Side-chain edits in a minibinder against bis(5'-nucleosyl)-tetraphosphatase

The target was bis(5'-nucleosyl)-tetraphosphatase [asymmetrical] from Planctomycetia.

Target sequence: MGKDSEPIRAAGVLLFRQTPGREFLLMRHPDRWDLPKGHLEPGESEEQAALRELEEETGIPREAVRLDPRFRYESRYEVRPRRQPNRWVPKVLAIFLGELVEPHEVHVTEHDSYRWWPWPPQASIQKMAIDPLLKAVADYWQEPLRWGESDGEDLHEDRR

Starting binder sequence: MEFEDVKAAFLEGPYAEFAESLDPTRREGFEIILERKWEETGDEAEVERLVEKFFDRHEAVIYR

Structure prediction before any mutation:
Amino acid sequence: MGKDSEPIRAAGVLLFRQTPGREFLLMRHPDRWDLPKGHLEPGESEEQAALRELEEETGIPREAVRLDPRFRYESRYEVRPRRQPNRWVPKVLAIFLGELVEPHEVHVTEHDSYRWWPWPPQASIQKMAIDPLLKAVADYWQEPLRWGESDGEDLHEDRR
Amino acid sequence: MEFEDVKAAFLEGPYAEFAESLDPTRREGFEIILERKWEETGDEAEVERLVEKFFDRHEAVIYR
Repeated sequence: MGKDSEPIRAAGVLLFRQTPGREFLLMRHPDRWDLPKGHLEPGESEEQAALRELEEETGIPREAVRLDPRFRYESRYEVRPRRQPNRWVPKVLAIFLGELVEPHEVHVTEHDSYRWWPWPPQASIQKMAIDPLLKAVADYWQEPLRWGESDGEDLHEDRR
Repeated sequence: MEFEDVKAAFLEGPYAEFAESLDPTRREGFEIILERKWEETGDEAEVERLVEKFFDRHEAVIYR
């Protein structure tokens, strides 16, 4: 009973755009891909937090994004906050599907860079945090992915 | 009051070291977001809250 951990609540958006084809936005850290996301503020809904964090991290205004009201992906894991390095804290992340309703540029504020990835991706992007989300979206859209579910070397190329 | 005055109050004042620590790409994105917040709210306190949030996020990364 010594672990008093109210979960950190966070929300983010897997943002899609339609150019010639459908693409989704990921943000680049030095060692991983992630999506725009962050902690809820007091009194915010998860959707409000997701759109606010998208705007703060990419410059895309929340008015330019329509969230799918029927999709919510939840991920639960533990983190070790840098200000409390000896304590593991549970985190609950809610991810929504968003669609750009008008073109906007991305302006990074805390990430190294970004990329618009084609949907469906041709190969696994990142087994933790990204591939499971993409599979959940594929299942929701009834558009099966052809890579992350076969075996670990189902691609014909040898570089990733 | 103009955005440049608001920006200077924070980024040449209490958050100058933070602002200097950002690479040019992040600095540009950060200032764009601040200007948009100013244009939307006209509220210096809302801009400062956003500056403080970005500063706090920067501090957390430094200690990884």

All structures and binding changes described here were computed predictions, not laboratory measurements.

The first mutant, T25K+R26N, was predicted to improve binding. In binder helix 2, Thr25 had only grazed target Val108, whereas Lys25 lay against Val108 and Asp112 and hydrogen-bonded to the Asp112 backbone. Asn26 gave up the salt bridge from Arg26 to Asp112, but kept a hydrogen bond to the target's His111 backbone and exchanged one to Glu110 for one to Thr109. The pair may have fitted this exposed backbone better, though neither edit could be credited alone. Both were carried forward.

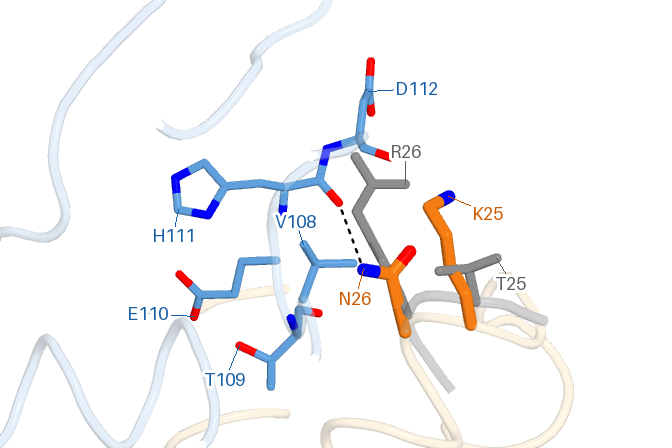
T25K+R26N beside target Val108 to Asp112, with old side chains in gray, new ones in orange and target residues in blue. Throughout, dashed lines are the polar contacts of just the one model drawn; the description keeps to bonds found in a majority of the models.

The K53N+F54H mutant was modelled as engaging the target much less strongly than the best design so far. In binder helix 3, Lys53 had formed salt bridges with target Glu41 and Glu56, while Asn53 managed only a hydrogen bond to Glu41. His54 touched Thr109 and Glu110 but lost the contact of Phe54 with Glu56. Either the missing charge or the smaller, more polar ring could have been responsible.

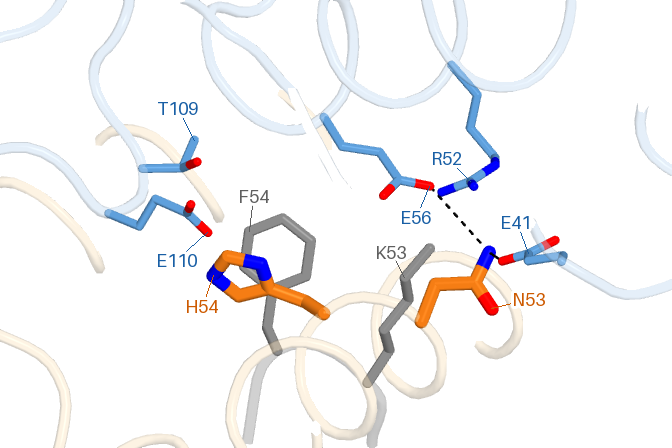
K53N+F54H with target Glu41, Arg52, Glu56, Thr109 and Glu110.

Adding N26L to the binder was expected to make binding much weaker. Leu26 rested against target Val108, Thr109 and Glu110, but the backbone hydrogen bonds of Asn26 disappeared, and binder Lys25 no longer packed against Asp112. A new salt bridge between binder Asp56 and target Arg83 did not compensate. This loop appeared to need a polar partner, which leucine's hydrocarbon side chain could not provide.

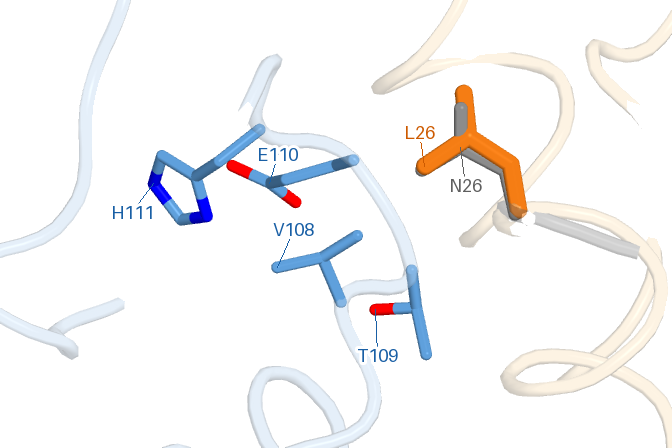
N26L with target Val108, Thr109, Glu110 and His111.

The K53E+F54Y mutant bound far worse in the prediction. It could not be placed reliably on the target, so its contacts were unknown. The edits put a negative charge where binder Lys53 had paired with target Glu41 and Glu56, and added a hydroxyl to the neighbouring ring. Repulsion was plausible, but could not be separated from the effect of Tyr54.

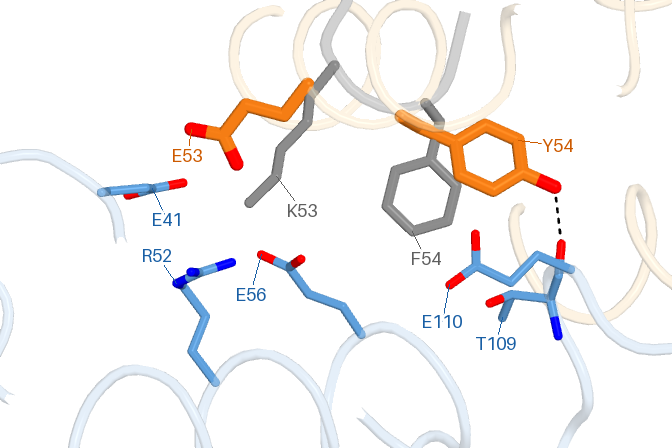
K53E+F54Y with target Glu41, Arg52, Glu56, Thr109 and Glu110.

For F54N, the computed change in binding was a large decrease. Binder Phe54 had lain against target Glu56 and Thr109, and with asparagine there the complex became uncertain. A small amide presumably could not replace the broad nonpolar face of the ring, which can cover the carbon atoms of even polar residues.

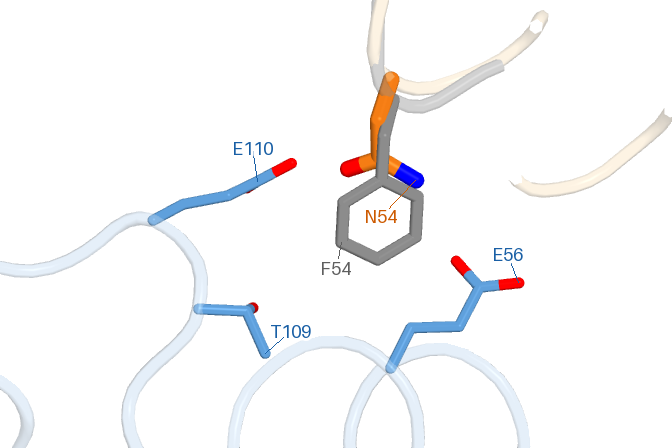
F54N, overlaid on the earlier design's pose, with target Glu56, Thr109 and Glu110.

In terms of predicted binding, K25R+I32N was strongly detrimental. No dependable arrangement of the two chains emerged. Arginine kept the charge of binder Lys25 but brought a bulkier tip to the site by target Val108 and Asp112, while asparagine replaced the nonpolar Ile32 that had leaned on target His107. Either edit might have unsettled helix 2.

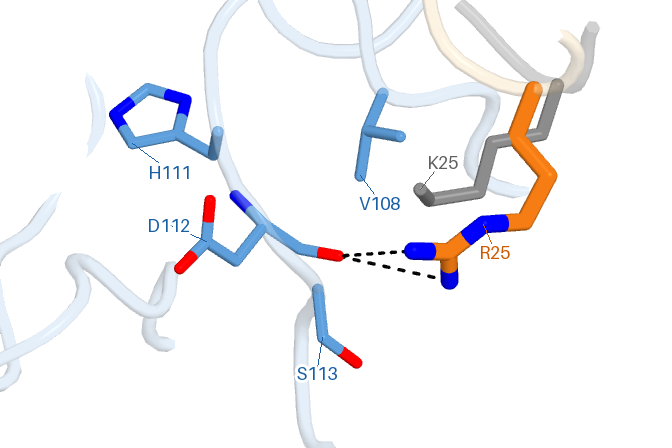
K25R with target Val108, His111, Asp112 and Ser113.

Next came L50Y+F54N, which was predicted to worsen binding. Binder Asn54 made no lasting contact with the target. Tyr50, however, packed against target Glu56 and hydrogen-bonded to its backbone, where Leu50 had only brushed it, and binder Lys37 gained a salt bridge to the same glutamate. The loss was milder than with F54N alone, suggesting that Tyr50 partly made up for the missing ring.

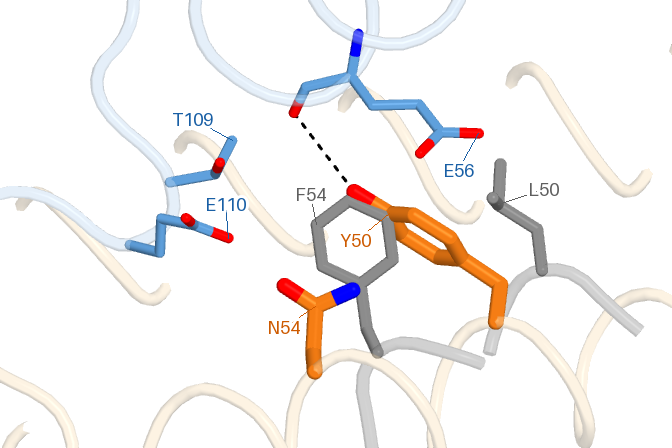
L50Y+F54N with target Glu56, Thr109 and Glu110.

The G29A+R57L mutant engaged the target far less strongly in the model than the best design so far. Its placement was unreliable. Binder Arg57 had formed salt bridges with target Glu53, Glu56 and Glu110, which leucine could not do. Alanine also added a methyl group where binder Gly29 had skimmed target His107, Val108 and Thr109. Lost charge, crowding or both could explain the result.

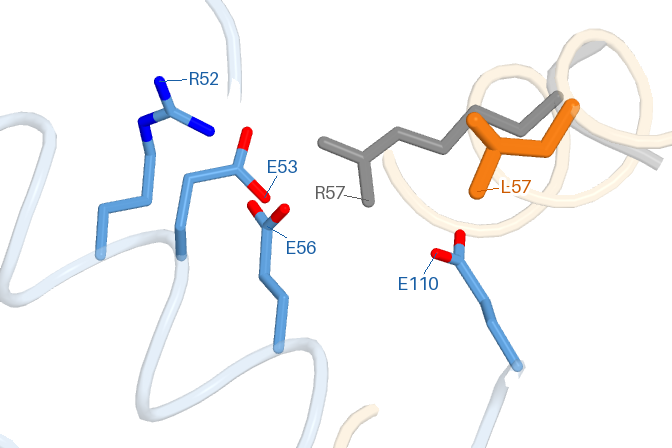
R57L, overlaid on the earlier design's pose, with target Arg52, Glu53, Glu56 and Glu110.

Introducing K25W+R36Q was expected to weaken binding greatly. The model found no convincing complex. Both edits removed positive charge from binder helix 2: a bulky indole replaced Lys25 beside target Asp112, and a shorter amide replaced Arg36, which had hydrogen-bonded to the backbone of target Gly59. Their separate costs were unresolved.

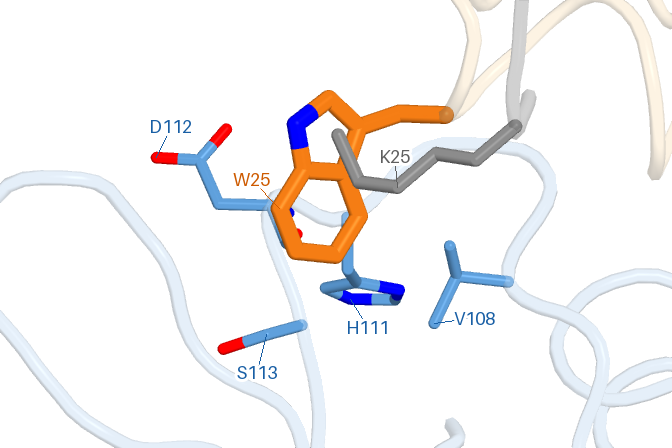
K25W, overlaid on the earlier design's pose, with target Val108, His111, Asp112 and Ser113.

The G29T mutant was predicted to bind much worse. It too lacked a trustworthy position on the target. Binder Gly29 had made only faint contact with target His107, Val108 and Thr109, but its lack of a side chain may have let the helix approach that loop closely. A branched threonine probably did not fit, in keeping with the earlier mutant containing Ala29.

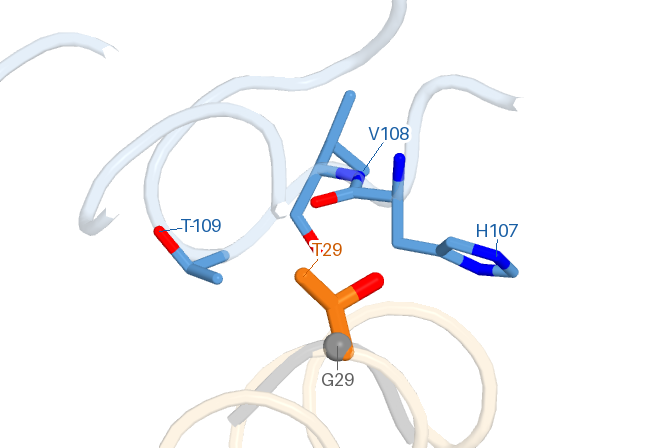
G29T, overlaid on the earlier design's pose, with target His107, Val108 and Thr109.

The modelled effect of R36S+F54Y was a steep decrease in binding. Binder Ser36 lost the hydrogen bond to the target's Gly59 backbone and found no stable substitute. Tyr54 stayed against target Glu56 and hydrogen-bonded to its backbone, but no longer packed against Thr109. Each position thus gave up a contact, and the new hydrogen bond was apparently not enough to offset this.

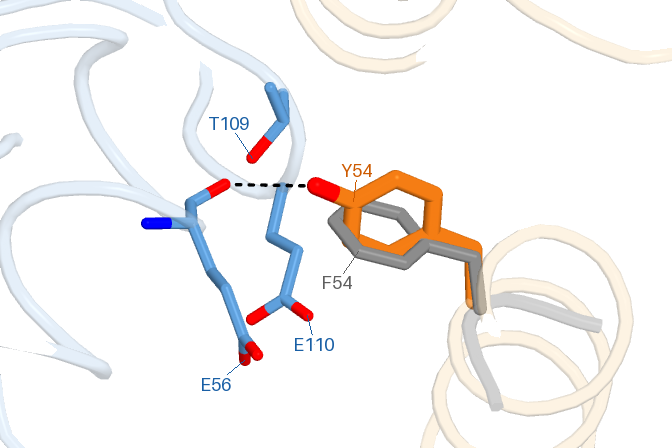
F54Y with target Glu56, Thr109 and Glu110.

As far as predicted binding went, E20D+N26L was highly unfavorable. Position 20, in binder helix 1, had no sustained target contact as either glutamate or aspartate. Leu26 again lay along target Val108 to Glu110 without the hydrogen bonds of Asn26, and binder Lys25 again lost its packing against Asp112. Since N26L alone had behaved similarly, it was probably sufficient to explain the loss.

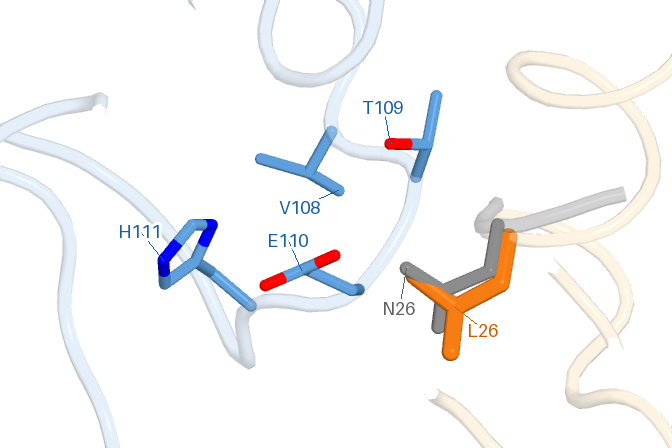
N26L with target Val108, Thr109, Glu110 and His111.

The following mutant, L50A+K53Q, was computed to worsen binding sharply. Its contacts could not be assigned with confidence. Neutral glutamine could not reproduce the salt bridges from binder Lys53 to target Glu41 and Glu56. Binder Leu50 had scarcely reached Glu56, but shortening it might also have loosened the packing around helix 3.

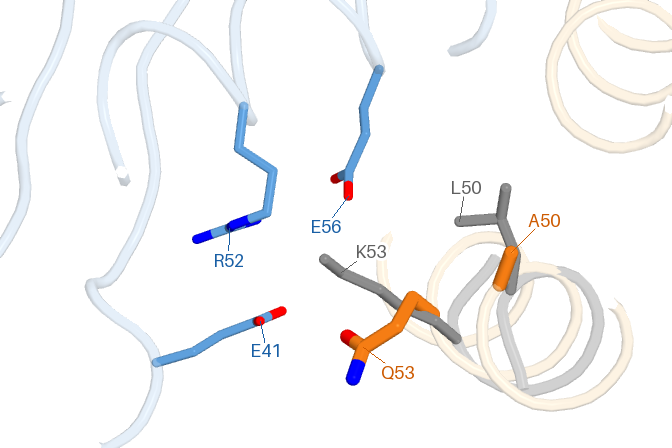
L50A+K53Q, overlaid on the earlier design's pose, with target Glu41, Arg52 and Glu56.

The R36S mutant was predicted to engage the target less strongly than the best design so far. Binder Ser36 made only glancing contact with target Glu55 and seemed too short to reach the Gly59 backbone as arginine had. The drop was smaller than for R36S+F54Y, implying that Tyr54 had added a cost of its own.

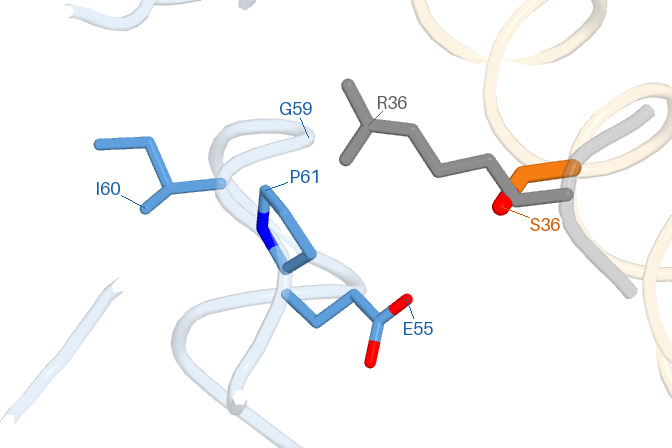
R36S with target Glu55, Gly59, Ile60 and Pro61.

Adding N26Q+K53M was expected to make binding far weaker. The binder's location on the target was left in doubt. Glutamine retained the amide of binder Asn26 but extended it by a carbon, possibly spoiling its fit to the backbone of target Thr109 and His111. Methionine kept much of the length of binder Lys53 without its charge. As with the other replacements of Lys53, a second edit obscured the cause.

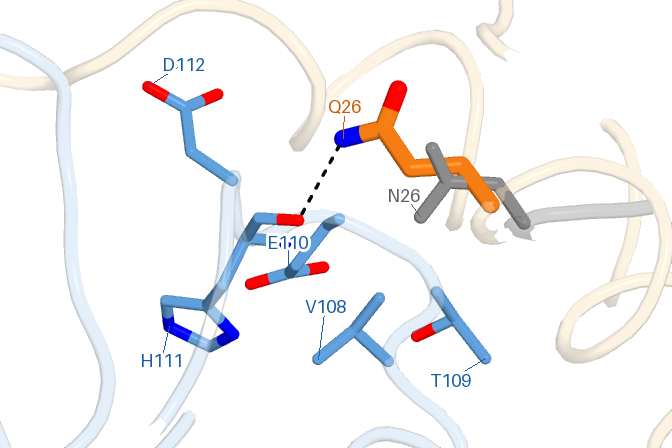
N26Q with target Val108 to Asp112.

The I33L mutant bound the target better in the prediction. In binder helix 2, Ile33 had packed only against target Glu56, whereas Leu33 also reached Glu55 and Thr109. Binder Asn26 moved a backbone hydrogen bond from target Thr109 to Val108 and gained contact with Glu110. Moving the side chain's branch point outward seemed to let the same volume span the target's helix and loop. The edit was carried forward.

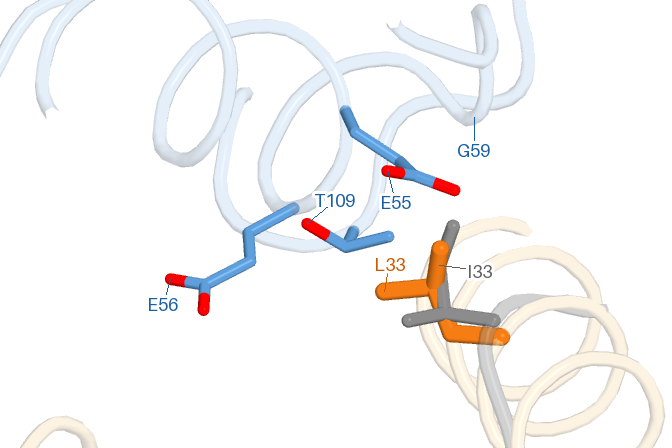
I33L with target Glu55, Glu56, Gly59 and Thr109.

For P14K+E59L, the predicted change in binding was an increase. Neither position 14 in binder helix 1 nor position 59 in helix 3 touched the target consistently, before or after, so the contacts did not explain the gain. A steadier fold or a less negative binder facing an acidic surface might have contributed. Both edits were kept.

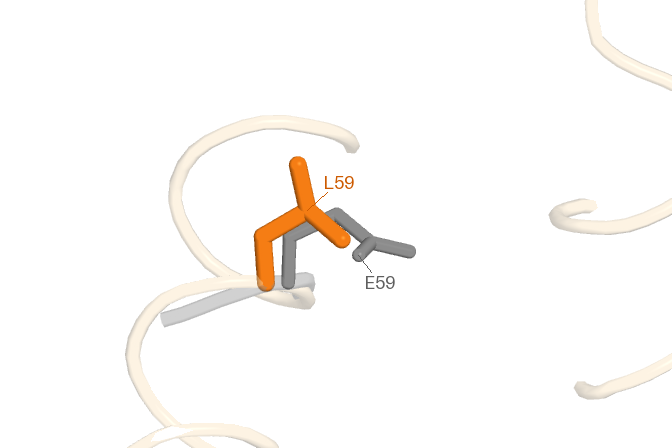
E59L, with no target residue close enough to be drawn.

With respect to modelled binding, F54Y was severely detrimental. Binder Phe54 had by then packed against target Glu56, Thr109 and Glu110. Tyr54 hydrogen-bonded to the Thr109 backbone but kept only Thr109 as a packing partner, and a new salt bridge from binder Arg57 to target Glu57 did not make up the difference. Here, as in R36S+F54Y, the hydroxyl seemed to gain a hydrogen bond at the expense of the ring's contact with both helix and loop.

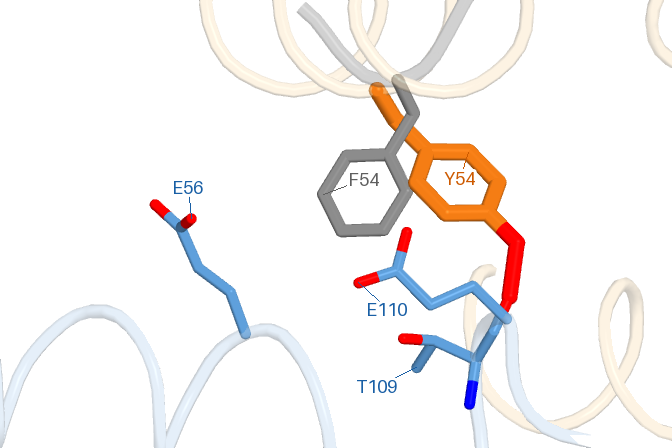
F54Y with target Glu56, Thr109 and Glu110.

The best design overall combined P14K, T25K, R26N, I33L and E59L. It was predicted to bind far better than the starting design, through a confidently modelled interface.

Final binder sequence: MEFEDVKAAFLEGKYAEFAESLDPKNREGFEILLERKWEETGDEAEVERLVEKFFDRHLAVIYR

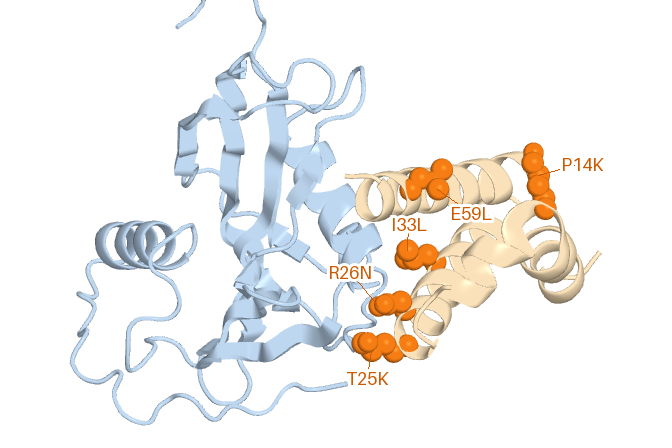
The final complex, with the target in pale blue, the binder in pale orange and side chains that differ from the start as orange spheres.

Overall, the predictions favored a binder that spanned the target's acidic helix around Glu56 and its stretch from His107 to Asp112. On the acidic side, they favored long, positive binder side chains: Lys53 for target Glu41 and Glu56, Arg57 for Glu53, Glu56 and Glu110, and Arg36 for the Gly59 backbone and, in the final design, Glu55. Between helix and loop, they favored the nonpolar binder residues Leu33 and Phe54. Along the target's Val108 to Asp112, they favored binder Lys25 and a short, polar Asn26 hydrogen-bonding to the backbone, with Gly29 leaving room and Ile32 resting on target His107. The evidence for Lys25, Ile32, Lys53 and Arg57 came only from paired edits.

The predictions argued against leucine at binder position 26, added bulk at 29, shortening Arg36 to serine, removing the positive charges that faced the glutamates, and replacing Phe54 with a more polar residue, even tyrosine.